# Editing a nanobody against a Dyadobacter lipocalin-like protein

A loop tyrosine, met by side chains along the nanobody's CDR2, was the landmark of this site on a lipocalin-like domain-containing protein from Dyadobacter. Both the structures and the effect of each edit came from computational prediction, not measurement.

Target sequence: MKKTLFILTFLAFVQCRESRKVDPEPLPEIASIAGKWRVIAYSRASGDSLITDTVTTENAAFYVFRYDGVLVNENGYRPCCLPQNYFLNENFFEAKPLKPVESDPACQYVYCGGCPEMTLTTPTADNLLMETCKGTYTSLVREK

Starting nanobody: EVQLVESGGGLVQAGGSLRLSCVASGIFSPNAPRAWYRQPPGNERDWVATIAGSSTAYADSVKGRFTVSRDNAKNTLYLQMNSLEPEDTATYYCWDIFMAIWGQGTLVTVSS

Computed backbone of the complex, before any changes:
């Protein structure tokens, strides 16, 4: 009898938690990229050709564009060496956080060279191409 | 294919030591900053240590017990873990900060 009552209480608690986790609608300027993305490949220019190394699903990193356009890693921190602002399909976007965000503690003492621009293109609704240095690319797919 | 492959995990008694290795292959820069993370059972992946150039940084929970190091000629990252506690039980992951890629993980179990 007491165990059955405890189970029902637990289910009600889980239901309440899920209703509290709904994020606002994404800002219109970045709605096409909002959500979670899985890295599938890295590419770099080498002479006249493009060298591509694929990433297996089990090794994949994830990036999240929040509803406010802030780029975070899967732990909700800002990743090392990625700029706060970017071009999305040639349109500049300045990501101003609407909720708190911290830098990843792993970034201590990391020097990130001089690649200040991030350019994002969306060849399809579920594909993202990120260029962070000229000739250096990250290919991502939307994680569902 | 880019890969990070961790090894050296296992079962160890509290107070014991283990040394983890992570070998990088593919288009990695040998001097790229690297990190160790760990994921305790049923929990999120937590940062453990970073090595960037000659500098190292550690999470407070492991300072003085863990040492991160690297051998750039072998493209290998190390984590020396001393004075292990049951709370150190986790899957340990290697991370390349520039490439943003995970290894497959190696399990460390510390028994009391």
């Amino acid at each position: 009898m007491k165990k059955t009552l405890f189970i029902l209480t637990f289910l009600a608690f889980v239901q309440c938690r899920e209703s509290r986790k709904v994020d606002p609608e994404p800002l219109p300027e970045i709605a096409s990229i909002a959500g979670k993305w899985r890295v599938i490949a890295y590419s770099r220019a080498s002479g006249d050709s493009l060298i591509t190394d694929t990433v297996t699903t089990e090794n994949a990193a994830f990036y999240v564009f929040r509803y406010d356009g802030v780029l975070v890693n899967e732990n909700g921190y800002r990743p090392c060496c990625l700029p706060q602002n970017y071009f999305l399909n040639e349109n500049f976007f300045e990501a101003k956080p609407l909720k708190p965000v911290e830098s990843d503690p792993a970034c201590q003492y990391v020097y990130c060279g001089g690649c200040p621009e991030m350019t994002l293109t969306t060849p399809t609704a579920d594909n993202l191409l990120m260029e962070t240095c000229k000739g250096t690319y990250t290919s991502l797919v939307r994680e569902k | 294919e880019v890969q990070l492959v961790e090894s050296g995990g296992g079962l160890v008694q509290a107070g014991g030591s283990l040394r983890l290795s992570c070998v990088a292959s593919g288009i990695f820069s040998p001097n790229a900053p690297r990190a160790w993370y760990r994921q305790p059972p049923g929990n999120e992946r937590d940062w453990v240590a970073t090595i960037a150039g000659s500098s190292t940084a550690y999470a407070d929970s492991v300072k003085g017990r863990f040492t991160v190091s690297r051998d750039n000629a072998k493209n290998t990252l190390y984590l020396q873990m001393n004075s292990l506690e049951p709370e150190d039980t986790a899957t340990y992951y290697c991370w390349d900060i520039f490439m943003a890629i995970w290894g497959q993980g190696t399990l460390v179990t510390v028994s009391s």

Residues are numbered sequentially along each chain, not by an antibody scheme. In the starting model, CDR2 and nearby framework residues lay against the target stretch from Asp104 to Val110, which includes that tyrosine, Tyr109. CDR3 reached target Tyr42, Val55, Asn59, Ala61, Cys80, Cys81 and Val110. From the binder's framework, Arg45 formed a salt bridge with target Glu74, and Trp102 hydrogen-bonded to target Asn59 and Glu74.

Each mutant was compared with the reference, meaning the best design up to that point.

## The margins of CDR1 and CDR2

G26S, in CDR1, came out ahead in the prediction and became the reference. Neither glycine nor serine made a steady contact with the target, so the contacts did not explain the gain. Serine allows fewer backbone conformations than glycine and may have steadied the loop.

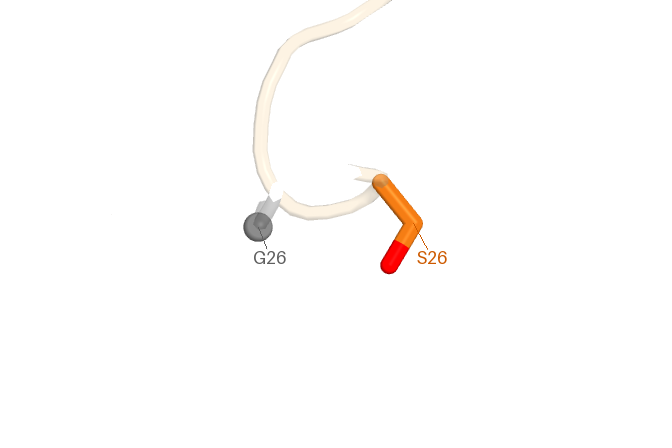
G26S, with the old binder laid onto the new pose and no target residue near enough to draw; close-ups show the old side chain in gray, the new one in orange and any target residues in blue. Each close-up shows one of several predicted models, with close polar atoms joined by dashes; the text goes by what most predictions agree on, which may be fewer bonds.

T56S, in CDR2, made no appreciable difference in silico and was not kept. Both threonine and serine only grazed target Tyr109. The edit retained the hydroxyl and removed a methyl group that apparently contributed little.

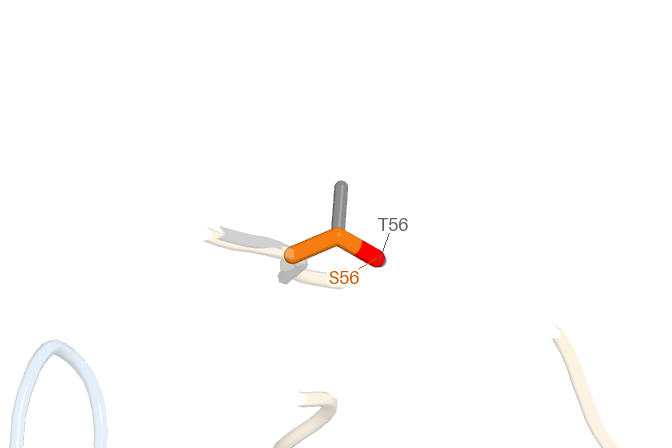
T56S, with no target residue close enough to be shown.

## Around target Ala106, Tyr109 and Val110

I97T, in CDR3, was computed to be strongly unfavorable. Binder Ile97 had rested against target Cys80 and Val110, whereas the mutant could not be placed on the target with confidence. Threonine is shorter and carries a hydroxyl, which probably made it a poor match for these nonpolar neighbors.

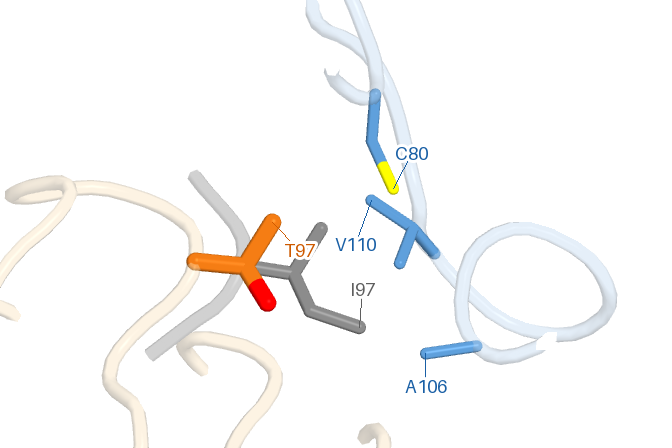
I97T with target Cys80, Ala106 and Val110.

S55V, in CDR2, fell far behind in the prediction. Binder Ser55 had lain against target Tyr109, and with valine no reliable arrangement of the complex emerged. A hydrophobic group might seem suited to an aromatic ring, but valine also branches next to the backbone and gives up serine's polarity. Either change could have been responsible.

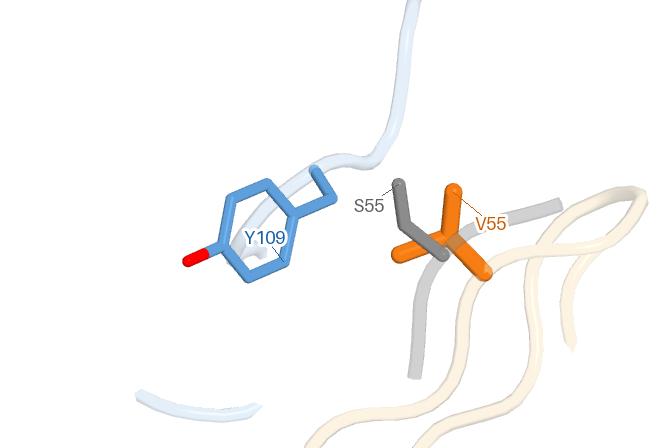
S55V beside target Tyr109.

T50R, also in CDR2, underperformed in silico by a wide margin. Binder Thr50 had both touched target Ala106 and hydrogen-bonded to its backbone, while the mutant's placement was uncertain. The long, charged arginine probably could neither fit the space nor reproduce that close hydrogen bond.

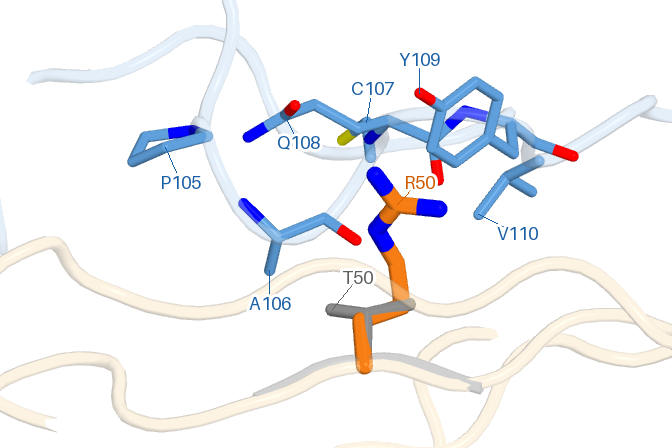
T50R laid onto the earlier design's pose, with the target stretch from Pro105 to Val110.

S55N was computed to be favorable and joined G26S in the reference. Binder Asn55 sat against target Tyr109 as serine had, so no new partner accounted for the gain. Its flat, polar amide may have suited the face of the ring. Read alongside the valine mutant, this suggested that the position could take a larger side chain if it stayed polar and did not branch at the beta carbon.

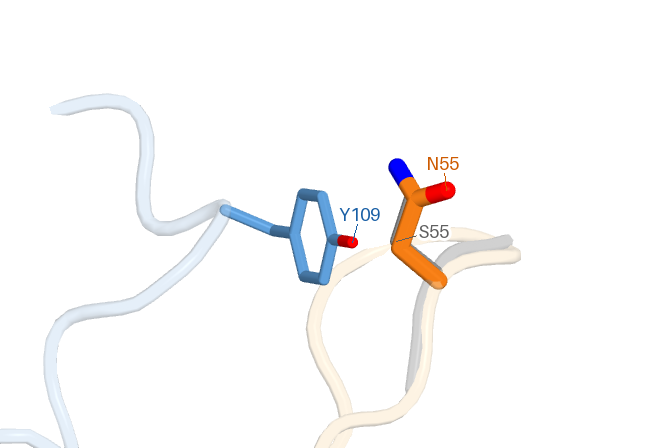
S55N beside target Tyr109.

## CDR3 against target Cys80 and Tyr42

I97V came out behind in the prediction, so isoleucine stayed. Binder Val97 still met target Cys80 and Val110, but contacts changed farther along the chain. Binder Met99 lost its backbone hydrogen bond to target Tyr42, and binder Trp102 lost a backbone hydrogen bond and its packing with target Asn59. New contacts, from binder Ala100 to target Tyr63 and binder Trp102 to target Ala61, evidently did not compensate. Valine cost less than the similarly sized threonine had, suggesting that both reach and nonpolar character mattered here.

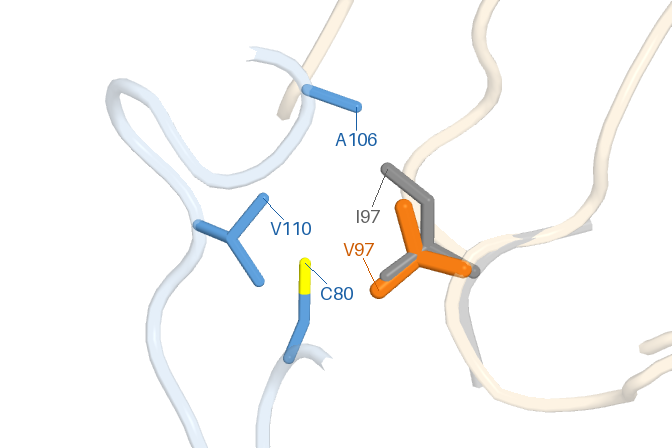
I97V with target Cys80, Ala106 and Val110.

A100P outperformed the reference in silico and was carried forward. Binder Pro100 kept alanine's backbone hydrogen bond to target Tyr42 and also pressed against that residue. Nearby, binder Ile101 traded contact with target Tyr42 for Asn59, and binder Met99 lost its backbone hydrogen bond to Tyr42. Proline often sits well on aromatic rings and restricts the backbone, and either property may have outweighed the lost bond.

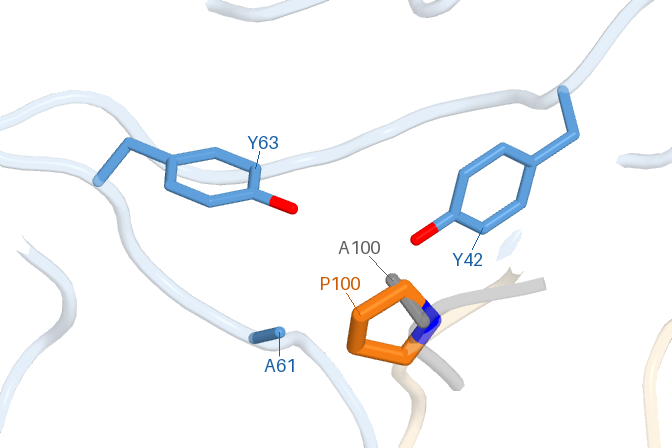
A100P with target Tyr42, Ala61 and Tyr63.

With P100E, the design dropped far behind in the prediction. Binder Glu100 lost proline's hydrogen bond and packing with target Tyr42 and lay against target Tyr63 and Pro79 instead. The nanobody shifted, separating its Ala52 from target Tyr109 and its Trp95 from target Ala61, and breaking the backbone-to-backbone bond between its Trp102 and target Asn59. A flexible, charged side chain seemed hard to accommodate here without disturbing distant parts of the interface.

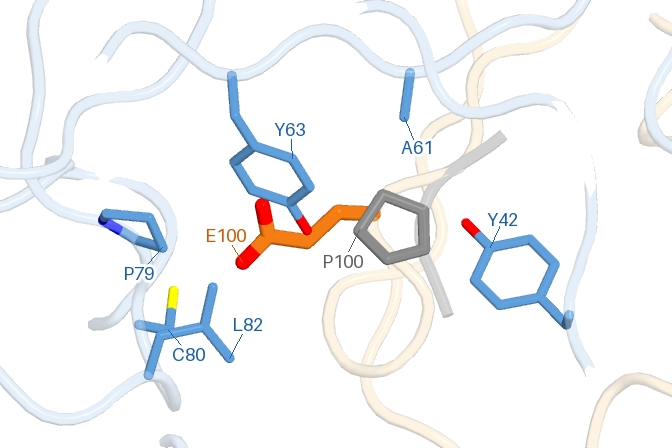
P100E with target Tyr42, Ala61, Tyr63, Pro79, Cys80 and Leu82.

## CDR1 against target Asp53

I27L came out about level with the reference and was not adopted. Leucine leaned on target Asp53 just as binder Ile27 had. The two side chains are isomers, and this contact appeared indifferent to where the branch lay.

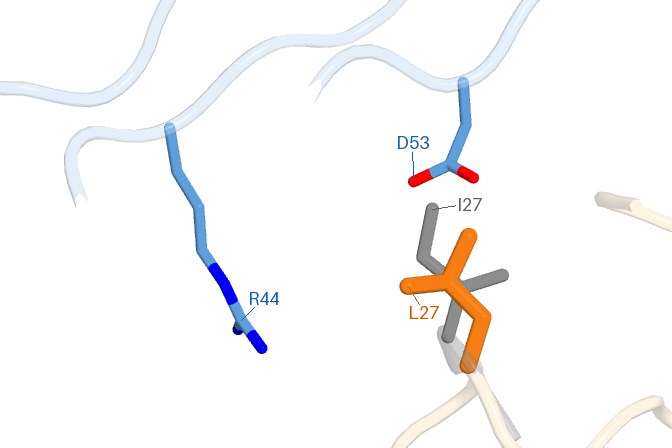
I27L near target Arg44 and Asp53.

I27V was computed to be roughly neutral, leaving the reference unchanged. The shorter valine only brushed target Arg44 and Asp53, where isoleucine had made fuller contact with Asp53. Loosening that contact had no evident cost, which is plausible because a hydrocarbon side chain gains little from a charged neighbor.

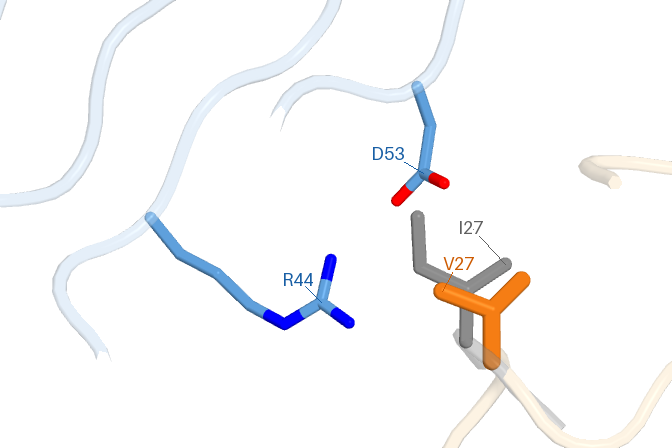
I27V near target Arg44 and Asp53.

## CDR2 against target Gln108 and Tyr109

A57L heavily underperformed in silico. Leucine touched target Gln108 and Tyr109 as binder Ala57 had, and binder Phe28 gained a contact with target Asp53. However, binder Ala52 came away from target Tyr109, and binder Trp102 lost packing and a backbone hydrogen bond with target Asn59. The extra bulk may have acted as a wedge, keeping its own contacts while preventing other residues from seating.

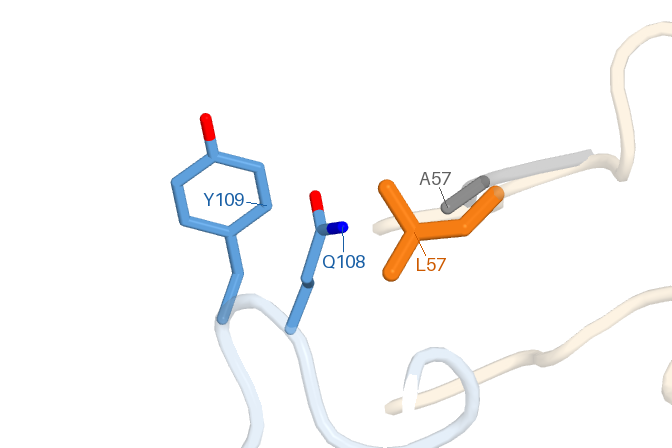
A57L with target Gln108 and Tyr109.

## CDR3 across target Val55, Cys81 and Tyr42

For I101Q, the computed effect was strongly unfavorable. Binder Ile101 had nestled against target Val55 and Asn59, but glutamine found no lasting partner. The nanobody moved, and its Ala52 lost contact with target Tyr109. Replacing hydrocarbon with a polar amide probably removed a hydrophobic anchor.

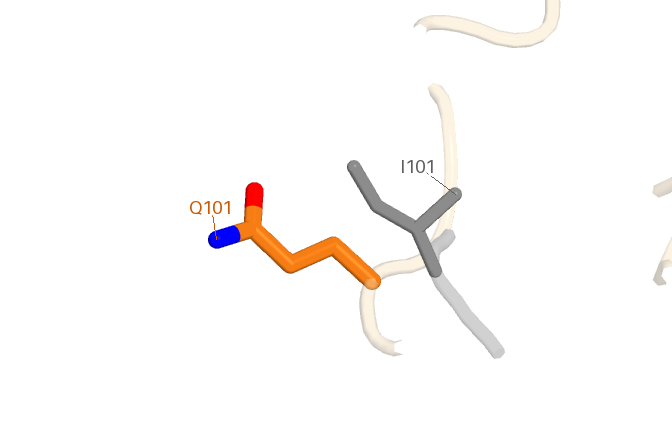
I101Q, with the old binder laid onto the new pose and no target residue near enough to draw.

F98L neither gained nor lost appreciably in the prediction and was set aside. Leucine preserved the contacts of binder Phe98 with target Cys81 and Val110, while binder Pro100 picked up one with target Tyr63. Nonpolar bulk therefore seemed sufficient at this position, even without an aromatic ring.

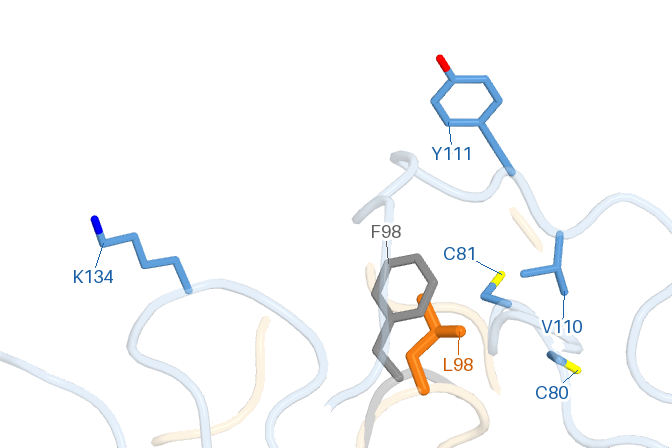
F98L with target Cys80, Cys81, Val110, Tyr111 and Lys134.

P100R came out far behind the reference. Binder Pro100 had fitted against target Tyr42 and hydrogen-bonded to it through the backbone, but arginine yielded no trustworthy model of the complex. Since glutamate had also fared badly, the sign of the charge was unlikely to be the main problem.

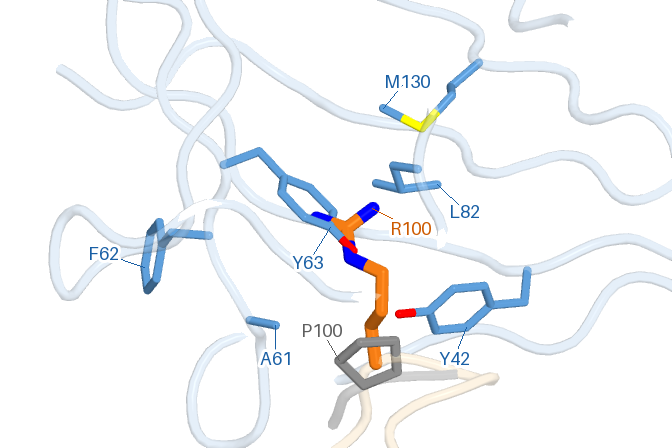
P100R laid onto the earlier design's pose, with target residues including Tyr42, Ala61 and Tyr63.

I101L performed on a par with the reference in silico, and isoleucine was retained. Leucine maintained the same contacts with target Val55 and Asn59. Set against the glutamine mutant, this suggested that hydrophobic character mattered more here than exact shape.

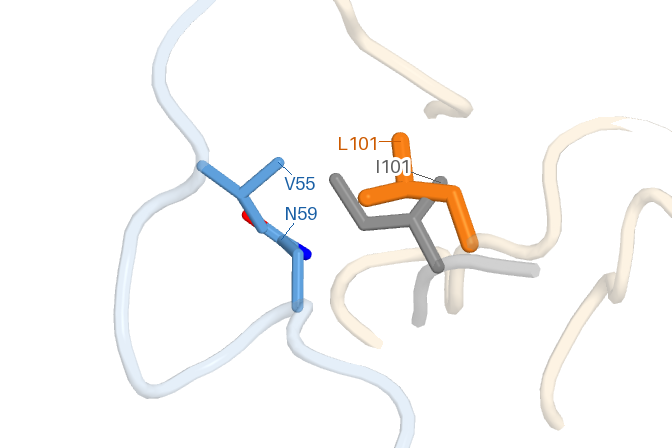
I101L with target Val55 and Asn59.

P100K was computed to be highly unfavorable. Where proline had engaged target Tyr42, the lysine mutant could not be positioned reliably, so its contacts were unknown. Every long, charged replacement at this position had done much worse than proline, whereas the earlier alanine had supported the interface. A compact, uncharged residue seemed to fit best, although these mutants did not separate size from charge.

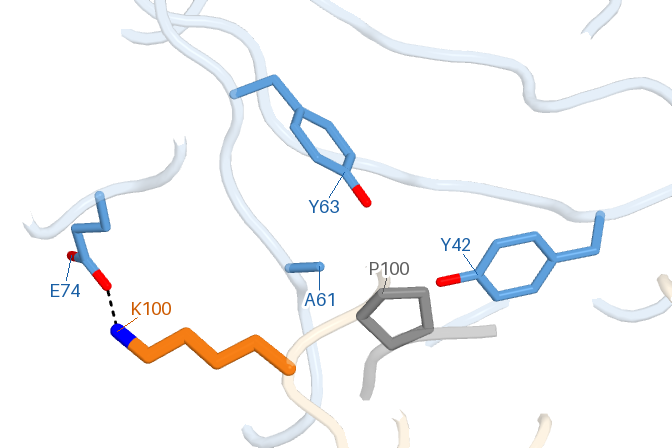
P100K laid onto the earlier design's pose, with target Tyr42, Ala61, Tyr63 and Glu74.

## The whole interface

The best design overall was G26S/S55N/A100P. It came out far ahead of the starting nanobody in the prediction, and its interface was modelled with confidence.

Final nanobody: EVQLVESGGGLVQAGGSLRLSCVASSIFSPNAPRAWYRQPPGNERDWVATIAGSNTAYADSVKGRFTVSRDNAKNTLYLQMNSLEPEDTATYYCWDIFMPIWGQGTLVTVSS

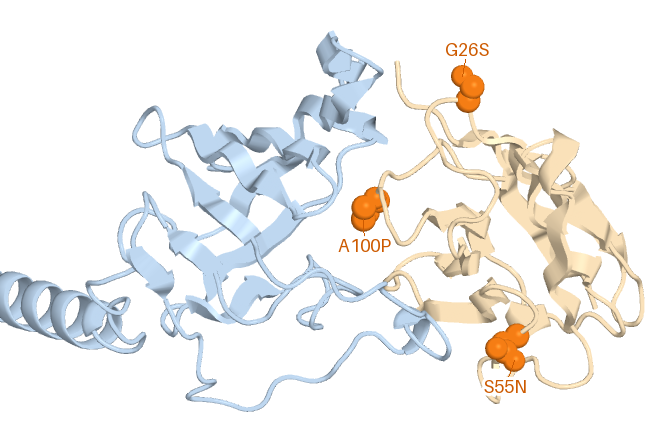
The whole final complex, with the target in pale blue, the binder in pale orange and the side chains changed by G26S/S55N/A100P as orange spheres.

In CDR3, the predictions favored a closely fitted nonpolar surface. That meant isoleucine at binder position 97 against target Cys80 and Val110, phenylalanine or leucine at 98 against target Cys81 and Val110, proline at 100 against target Tyr42, and isoleucine or leucine at 101 against target Val55 and Asn59.

In CDR2, they favored modest side chains: binder Thr50 bonded to the backbone of target Ala106, with a polar Asn55 and a small Ala57 beside target Tyr109. In CDR1, serine was preferred to glycine at 26, while 27 accepted isoleucine, leucine or valine. The binder's framework residues Tyr37, Arg45, Trp47 and Trp102 also supported the modelled interface, but no edit tested them.

The changes to avoid, according to the predictions, were a shorter or polar residue at binder position 97, a long charged one at 100, glutamine at 101, arginine at 50, valine at 55 and the bulk of leucine at 57.